# Editing an antibody Fv against a bacteriocin immunity protein

The starting design is an antibody Fv whose heavy chain (HC) and light chain (LC) sit against helices and a connecting loop of a bacteriocin immunity protein.

Target: MKYPKLEGVGTHLNINPKDNDFMIKVRELVNNDPELLGNNDIMKFVKLAWFRASEDEPVQEIAKELDDELSGYLVKTDFKVPAGVTKLQETLKSYY

Starting design: VH: QVQLVQSGAEVKKPGASVKVSCKASGYTFTDHDMHWVRQAPGQGLEWMGRIDPDNGATKYAPRLQDRVTMTRDTSTSTVYMELSSLRSEDTAVYYCARFGTGPHYSIDVWGQGTTVTVSS VL: DVVMTQSPLSLPVTLGQPASISCKSSQSVTHPNGNSFLNWFQQRPGQSPRRLIYKADTRASGVPDRFSGSGSGTDFTLKISRVEAEDVGVYYCMQIRYTPWTFGQGTRLEIK

Predicted complex (target, then binder):
Amino acid sequence: MKYPKLEGVGTHLNINPKDNDFMIKVRELVNNDPELLGNNDIMKFVKLAWFRASEDEPVQEIAKELDDELSGYLVKTDFKVPAGVTKLQETLKSYY
Amino acid sequence: QVQLVQSGAEVKKPGASVKVSCKASGYTFTDHDMHWVRQAPGQGLEWMGRIDPDNGATKYAPRLQDRVTMTRDTSTSTVYMELSSLRSEDTAVYYCARFGTGPHYSIDVWGQGTTVTVSS
Amino acid sequence: DVVMTQSPLSLPVTLGQPASISCKSSQSVTHPNGNSFLNWFQQRPGQSPRRLIYKADTRASGVPDRFSGSGSGTDFTLKISRVEAEDVGVYYCMQIRYTPWTFGQGTRLEIK
Repeated sequence: MKYPKLEGVGTHLNINPKDNDFMIKVRELVNNDPELLGNNDIMKFVKLAWFRASEDEPVQEIAKELDDELSGYLVKTDFKVPAGVTKLQETLKSYY
Repeated sequence: QVQLVQSGAEVKKPGASVKVSCKASGYTFTDHDMHWVRQAPGQGLEWMGRIDPDNGATKYAPRLQDRVTMTRDTSTSTVYMELSSLRSEDTAVYYCARFGTGPHYSIDVWGQGTTVTVSS
Repeated sequence: DVVMTQSPLSLPVTLGQPASISCKSSQSVTHPNGNSFLNWFQQRPGQSPRRLIYKADTRASGVPDRFSGSGSGTDFTLKISRVEAEDVGVYYCMQIRYTPWTFGQGTRLEIK
């Protein structure tokens, strides 16, 4: 499996030795939002994007693809998601 | 290769029920919602509802919610759409359609369609 | 329900000429996140629909680059830069912002 399995409710994003500006901003936004942290599906998407950034994949590509993933999740959930999803997506758009 | 294969054509009388099957292959069945869309002869498309095959949760179009039931069988990767109290205006081609979540959030694969004819 | 209105409903086009199809929604299908939840489908005679455009402007895999989508909010357009014989069929817009999902009436493209 290319990416680690992501389990557990409320698991924070930890400080990473490979942190870049994108990772820092996403971590601050997510770790300060209990509704995001408590959503296992959203955190799975975020943690995958996190891992890709730590592997030096292009941030523009990561941000665009995470934004698209979150939008698919909006459709699946009839747009019944934590309010922080919109704020996260606005942040992602600043990178692409 | 993703495929959605539907059951064969049905002829029904008013007041009966019909149950159409849609067998999925080529992907992880429980990862994608399945939608049903119908098309009356010479008419446009009407969304009927969807089912999440992972947990069985459904959402139906309000016009049909009293008559439509969607179920799934994860062991055979098959979804079912049952429409009861059939009327002549239910004559249509019924499509199952997979929702491609992730970077391509839209209906991305359609079944071949199942013709249901309701006549007295 | 969000009403999707297409125009024209019938579109005769000379081979090689451009075609343009309008789709208007009764309320915005563009989310505050900036994404438009608007799709275009093509249905060739006797076939199932196939996806052309999603997110209002993104071509699906395998769709020729002569197809393009544009618009936001309540006004959307599908363009074909040079119509080919294989483009004959009915074109539908569909919104997925609000349940129930709703389609436009369809625009029948014919070669004249």

Numbering is sequential along each chain. Binder residues always carry HC or LC, and unprefixed residues belong to the target.

At the hydrophobic centre, HC F99, LC F37, LC I96 and LC W101 surround V75, while LC H31, LC F37 and LC R97 lie against F79. HC Y105 covers D68, S71 and G72. Around this centre, HC D33 and HC D52 form salt bridges with K76, HC R50 with D78, and LC K55 with D68. All structures and outcomes here are model predictions, so experiments might show something different.

## Step 1: LC position 35

In simulations of the complex, the LC N35->D variant is predicted to bind more favorably than the starting design.

The asparagine in this CDR-L1 position hydrogen-bonds to S71 and K93. Aspartate, nearly the same shape, keeps the S71 bond and forms a salt bridge with K93. That pairing probably outweighs the like charge of nearby D67 and the lost packing of LC K55 against D68. The variant becomes the running best.

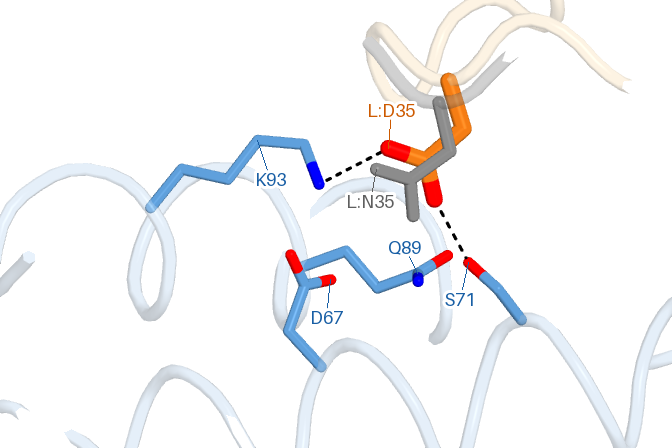
LC N35->D near D67, S71, Q89 and K93, with the old side chain gray, the new one orange and target residues blue. Here and below, any dashes link polar atoms that lie close in one sampled model; some don't hold up in repeat predictions, and the text doesn't count them.

## Step 2: CDR-H2, CDR-L1 and CDR-L3

For HC K59->F, LC P32->G, LC T99->I and LC W101->Y, the predicted call is worse.

Phenylalanine gives up the salt bridge from HC K59 to D78, and HC R50 loses its own. D78 instead meets LC I99, which cannot balance a charge. LC Y101 only grazes V75, where the larger tryptophan packs, and LC position 32 stays peripheral. Lost charge pairing and thinner packing are both plausible causes.

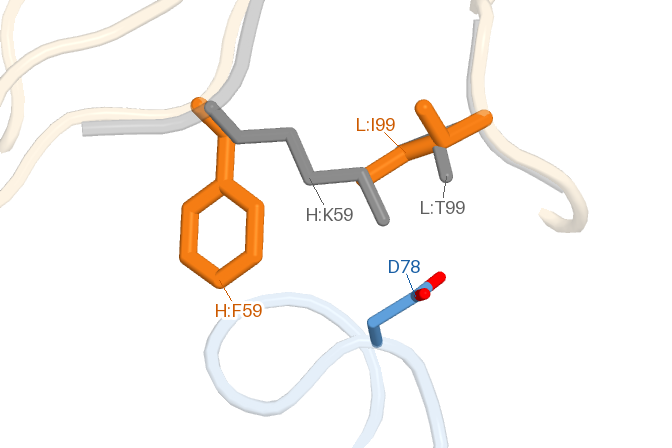
HC K59->F and LC T99->I beside D78.

## Step 3: Around V75 and K93

With HC F99->Q, LC D35->E, LC F37->W and LC I96->Y, the computed binding outcome against the running best is a large loss.

LC E35 and LC W37 keep their predecessors' partners. However, polar HC Q99 hardly reaches V75, and LC Y96 leaves it for a glancing contact with F79. Uncovering the hydrophobic valine is a likely cost, though no edit is isolated.

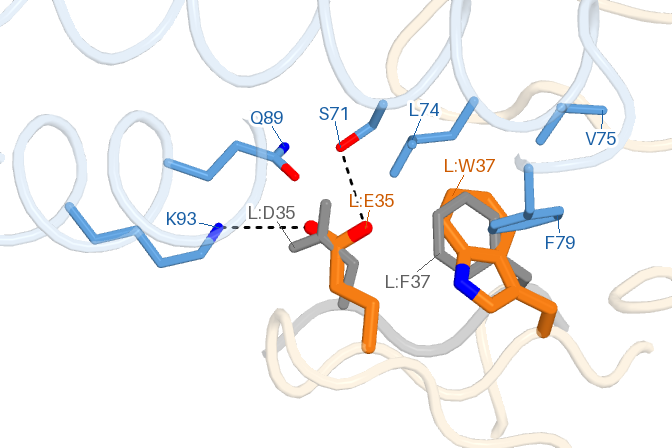
LC F37->W and LC D35->E with S71, V75, F79 and K93.

## Step 4: CDR-H3, CDR-L1 and CDR-L3

Predicted affinity for the variant with HC F99->Y, LC N33->S, LC I96->L and LC T99->N goes down.

HC Y99 and LC L96 still rest against V75. LC S33 keeps the Q89 contacts and adds a backbone hydrogen bond to K93, while LC N99 gains a hydrogen bond to D78. These contacts do not explain the loss.

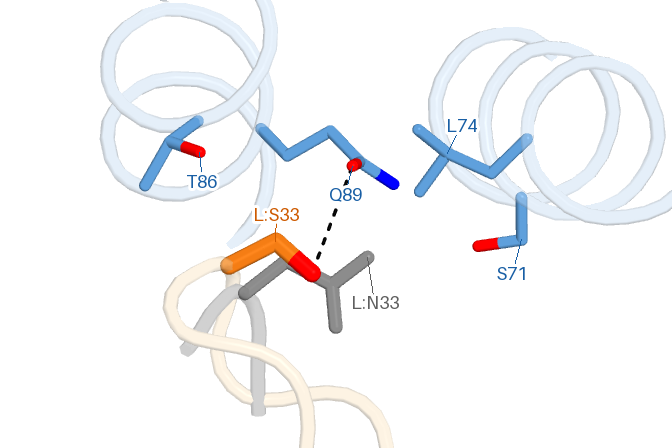
LC N33->S among S71, L74, T86 and Q89.

## Step 5: LC position 37

LC F37->H is predicted, relative to the running best, to be detrimental to binding.

Phenylalanine spans S71, V75 and F79, whereas the smaller, more polar histidine retains only F79. Because this edit comes alone, the loss belongs to it, and the inference is that this patch prefers a broad, nonpolar ring.

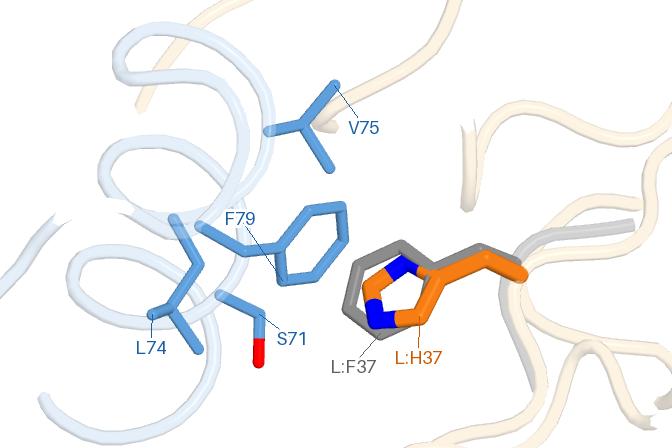
LC F37->H facing S71, L74, V75 and F79.

## Step 6: The interface margins

The model's verdict on HC T101->D, HC G102->Y, LC V29->L and LC T99->S is that together they are detrimental.

Where glycine makes little contact, HC Y102 hydrogen-bonds to E65 and lies against E65 and D68. The other edited positions touch the target faintly or not steadily, before and after. HC R50 loses its D78 salt bridge, and the added aspartate may be unwelcome near an acidic helix.

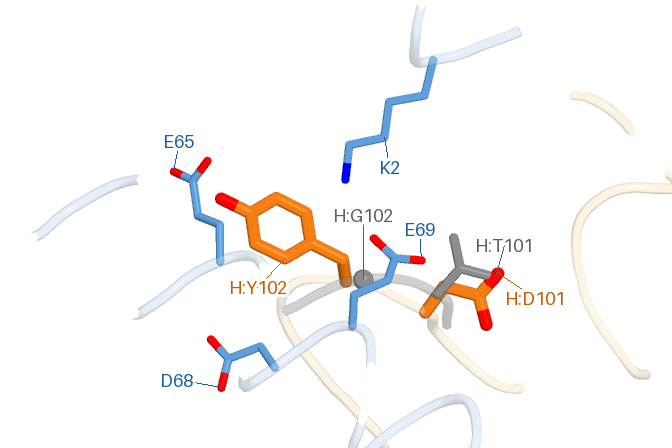
HC G102->Y and HC T101->D near K2, E65, D68 and E69.

## Step 7: CDR-H2, CDR-H3 and CDR-L1

In simulations, the variant with HC R50->K, HC T101->N, LC H31->Y and LC N33->S is predicted to bind more favorably than the running best.

LC Y31 keeps F79 and extends its larger ring to L74. LC S33 retains the Q89 hydrogen bond and also fits against T86. HC K50 still bonds to the K76 backbone but drops the D78 salt bridge, and HC position 101 remains without a steady contact. A closer CDR-L1 fit may explain the gain, but the credit cannot be divided. All four edits join the running best.

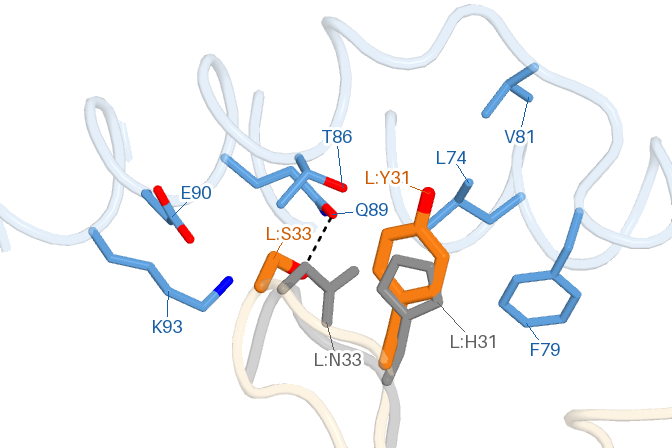
LC N33->S and LC H31->Y with L74, F79, T86 and Q89.

## Step 8: CDR-H3 and CDR-L3

For HC Y105->L, LC I96->V, LC R97->Q and LC T99->Y, the computed call is worse.

The first three replacements keep their packing partners. LC Y99, however, merely leans on D78, to which the threonine hydrogen-bonds in the running best. HC K59 also loses its salt bridge there. Leaving that carboxylate with fewer polar partners may outweigh gains elsewhere.

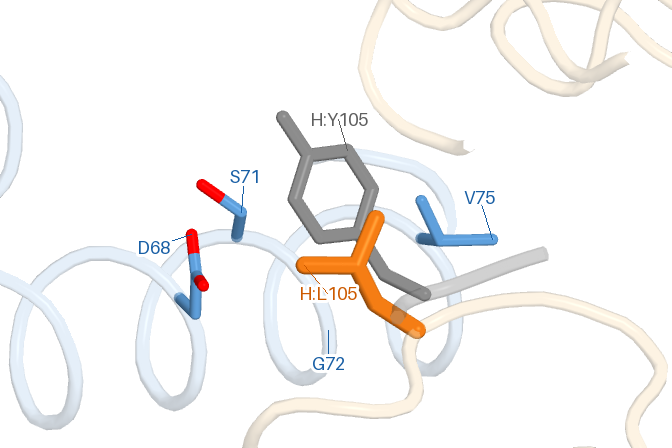
HC Y105->L over D68, S71, G72 and V75.

## Step 9: CDR-H3 and LC position 31

With HC G102->Y, HC P103->R, HC I107->F and LC Y31->H, the predicted binding outcome is a loss.

HC Y102 gains broad packing that includes Y3, F45 and Y73. HC R103 pairs with E65 and E69 but approaches the positive R52, while HC F107 has no steady partner. LC H31 keeps L74 and F79, yet neighboring LC S33 loses its T86 packing and Q89 hydrogen bond. Repulsion or a loosened CDR-L1 could offset the new contacts.

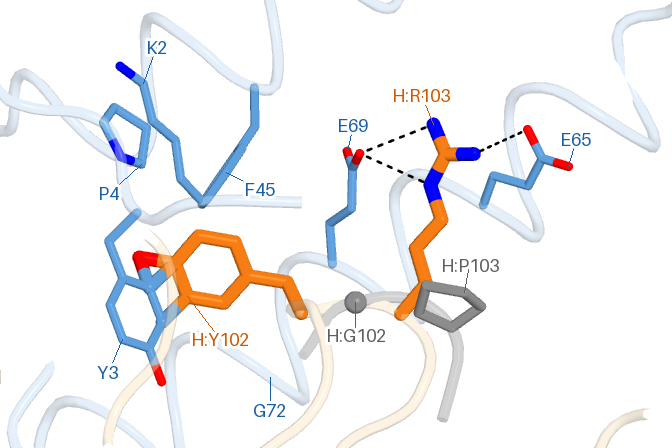
HC G102->Y and HC P103->R with Y3, F45, E65, E69 and G72.

## Step 10: HC position 103 and CDR-L1

Predicted affinity with HC P103->R, LC Y31->H, LC S33->N and LC D35->N goes down.

HC R103 forms a salt bridge with E65, but the other edits return CDR-L1 to its starting sequence. LC N33 keeps the serine's contacts, LC H31 lets go of L74, and LC N35 offers K93 only a neutral hydrogen bond. Step 1 suggests that this last change contributes to the loss.

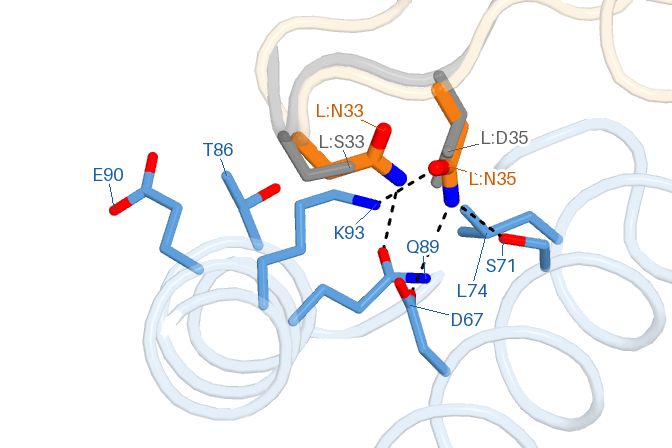
LC S33->N and LC D35->N near D67, S71, T86, Q89 and K93.

## Step 11: CDR-H3 and LC position 32

Together, HC F99->L, HC P103->L, HC Y105->I and LC P32->L are expected to be detrimental to binding.

HC L99 no longer holds V75, and HC I105 keeps S71 and G72 but loses D68. HC L103 sets a nonpolar group against charged E65. LC L32 stays marginal, while LC S33 loses T86 and its Q89 hydrogen bond. The aliphatic side chains may cover this helix less well than the rings they replace.

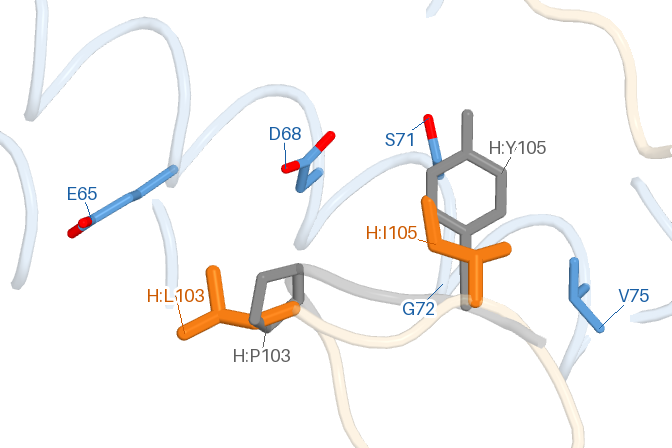
HC Y105->I and HC P103->L along E65, D68, S71, G72 and V75.

## Step 12: Loops of both chains

On HC K50->R, HC Y105->F, LC Y31->H and LC D57->S, the modelled verdict is unfavorable.

HC R50 regains the D78 salt bridge, HC F105 and LC H31 keep their packing partners, and LC position 57 has no steady contact either way. LC S33 again loses its Q89 hydrogen bond, a possible cost, but the contacts otherwise explain little.

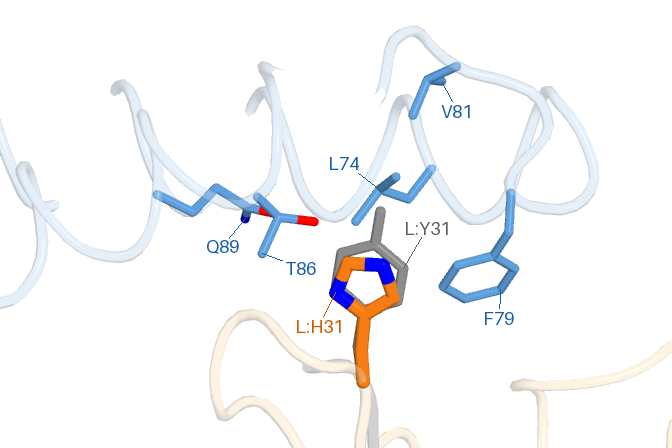
LC Y31->H beside L74, F79, V81, T86 and Q89.

## Step 13: CDR-L1 and CDR-L2

In simulations, the variant with LC Y31->A, LC S33->P, LC F37->H and LC K55->S is predicted to bind less favorably than the running best.

LC A31 and LC H37 retain only F79, giving up packing against L74, S71 and V75. LC P33 touches more of the neighboring helix but has no hydroxyl to bond with Q89. LC S55 forfeits the D68 salt bridge. Of these plausible costs, only LC F37->H has been tested alone.

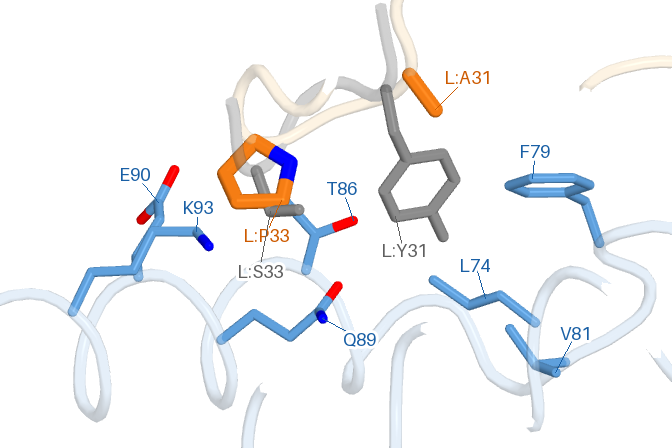
LC S33->P and LC Y31->A with L74, F79, T86, Q89, E90 and K93.

## Step 14: CDR-H1 and CDR-L1

For HC D31->W, HC D33->K, LC Y31->R and LC S33->M, the predicted call is far worse.

Reversing the charge at HC position 33 replaces its K76 salt bridge with a bond to that residue's backbone. HC D52 loses its bridge too, and HC W31 only brushes K76. LC R31 trades L74 and F79 for a Q89 hydrogen bond, while LC M33 packs more widely but loses its own. Stripping K76 of acidic partners and uncovering the hydrophobic patch probably both matter.

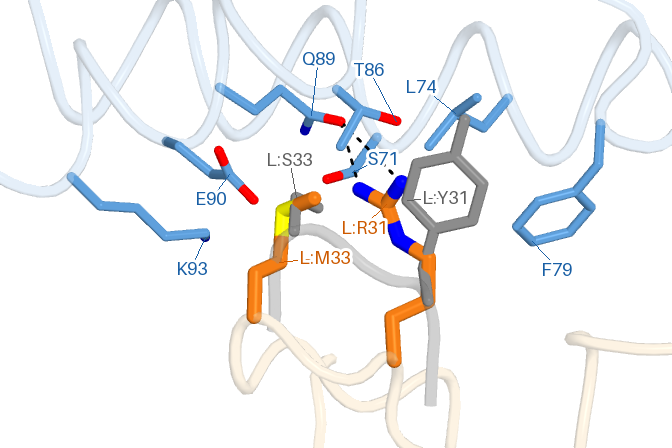
LC S33->M and LC Y31->R near L74, F79, T86, Q89 and K93.

## Step 15: CDR-H3 and LC position 57

With HC P103->R, HC Y105->F, HC S106->G and LC D57->S, the computed binding outcome against the running best is a gain.

HC R103 replaces a barely engaged proline and forms a salt bridge with E65. HC F105 keeps S71 and G72 and exchanges D68 for V75, a natural partner for a nonpolar ring. LC Y54 now packs against and hydrogen-bonds to D68, and LC K55 bonds to S71, though HC K50 loses its bond to the K76 backbone.

Neither HC G106 nor LC S57 contacts the target steadily. Glycine may help the loop settle, since the other three edits also appear in losing combinations, but nothing isolates it. All four join the running best.

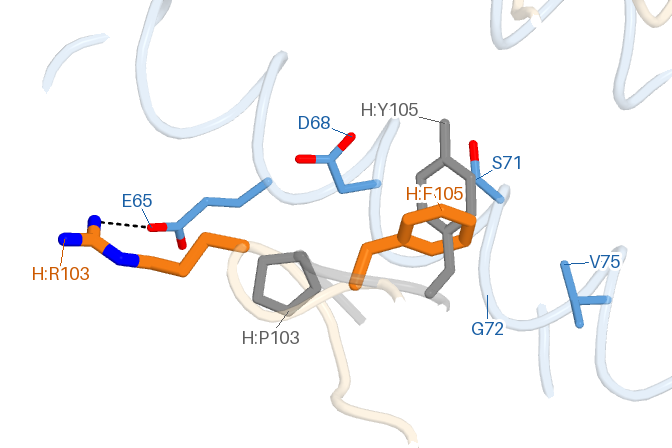
HC Y105->F and HC P103->R along E65, D68, S71, G72 and V75.

## Step 16: The light-chain loops

Predicted affinity with LC P32->Y, LC F37->V, LC K55->L and LC R97->D drops sharply.

The model cannot place this variant reliably, so its new contacts are unknown. The edits remove the ring spanning S71, V75 and F79, the lysine paired with D68, and the arginine lying against F79, and they add bulk near T86 and E90. Any of these could contribute.

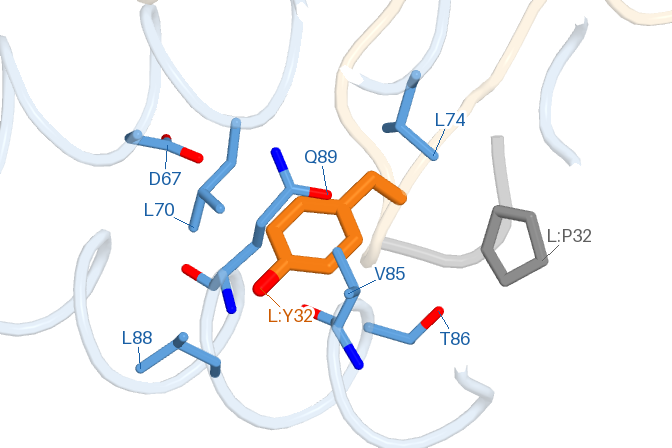
LC P32->Y, with the variant laid onto the earlier design's pose, near L70, L74, V85, T86 and Q89.

## Step 17: CDR-H2, CDR-H3 and CDR-L1

HC K50->R, HC F105->Y, LC Y31->H and LC D35->N are together expected to weaken binding relative to the running best.

HC R50 pairs with D78, and LC H31 keeps L74 and F79. However, HC Y105 shifts from V75 back to D68, LC Y54 loses its D68 contacts, and LC N35 gives up the K93 salt bridge. Undoing interactions gained in steps 1 and 15 plausibly explains the loss.

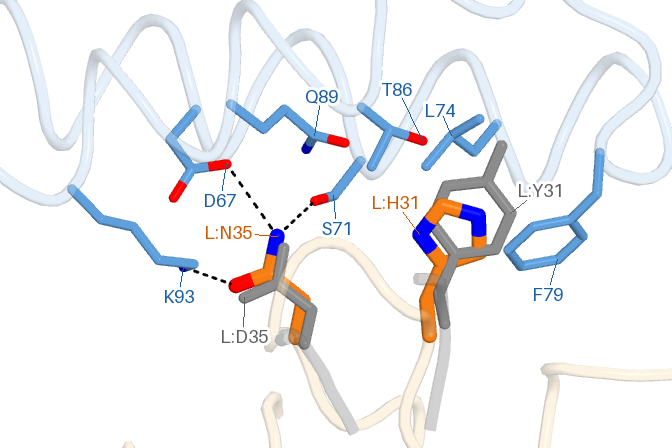
LC D35->N and LC Y31->H with D67, S71, L74, F79 and K93.

## The final design

The overall best is the step 15 design, which carries the edits of steps 1, 7 and 15. It is predicted to bind far better than the start, with a confidently modelled interface.

Final design: VH: QVQLVQSGAEVKKPGASVKVSCKASGYTFTDHDMHWVRQAPGQGLEWMGKIDPDNGATKYAPRLQDRVTMTRDTSTSTVYMELSSLRSEDTAVYYCARFGNGRHFGIDVWGQGTTVTVSS VL: DVVMTQSPLSLPVTLGQPASISCKSSQSVTYPSGDSFLNWFQQRPGQSPRRLIYKASTRASGVPDRFSGSGSGTDFTLKISRVEAEDVGVYYCMQIRYTPWTFGQGTRLEIK

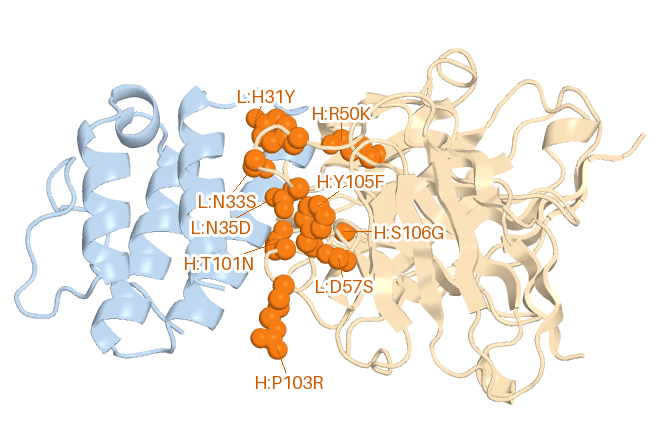
The whole final complex, with the target pale blue, the binder pale orange and side chains that differ from the start as orange spheres.

## What this target wants

The predictions favor aromatic cover over the hydrophobic centre: HC F99, HC F105 and LC W101 on V75, LC Y31 on L74 and F79, and LC F37 across V75 and F79. Around it they favor complementary charges, with LC D35 facing K93, HC D33 and HC D52 facing K76, HC K59 facing D78, HC R103 facing E65 and LC K55 facing D68. Small, polar LC S33 supplies a hydrogen bond to Q89.

The firmest evidence is for aspartate over asparagine at LC position 35 and phenylalanine over histidine at LC position 37, since the other preferences rest on grouped edits or modelled contacts. The predictions argue against smaller or more polar residues around V75 and F79, and against removing the acids beside K76. They also caution against collecting new contacts at the rim while giving up central packing or the polar bonds of CDR-L1.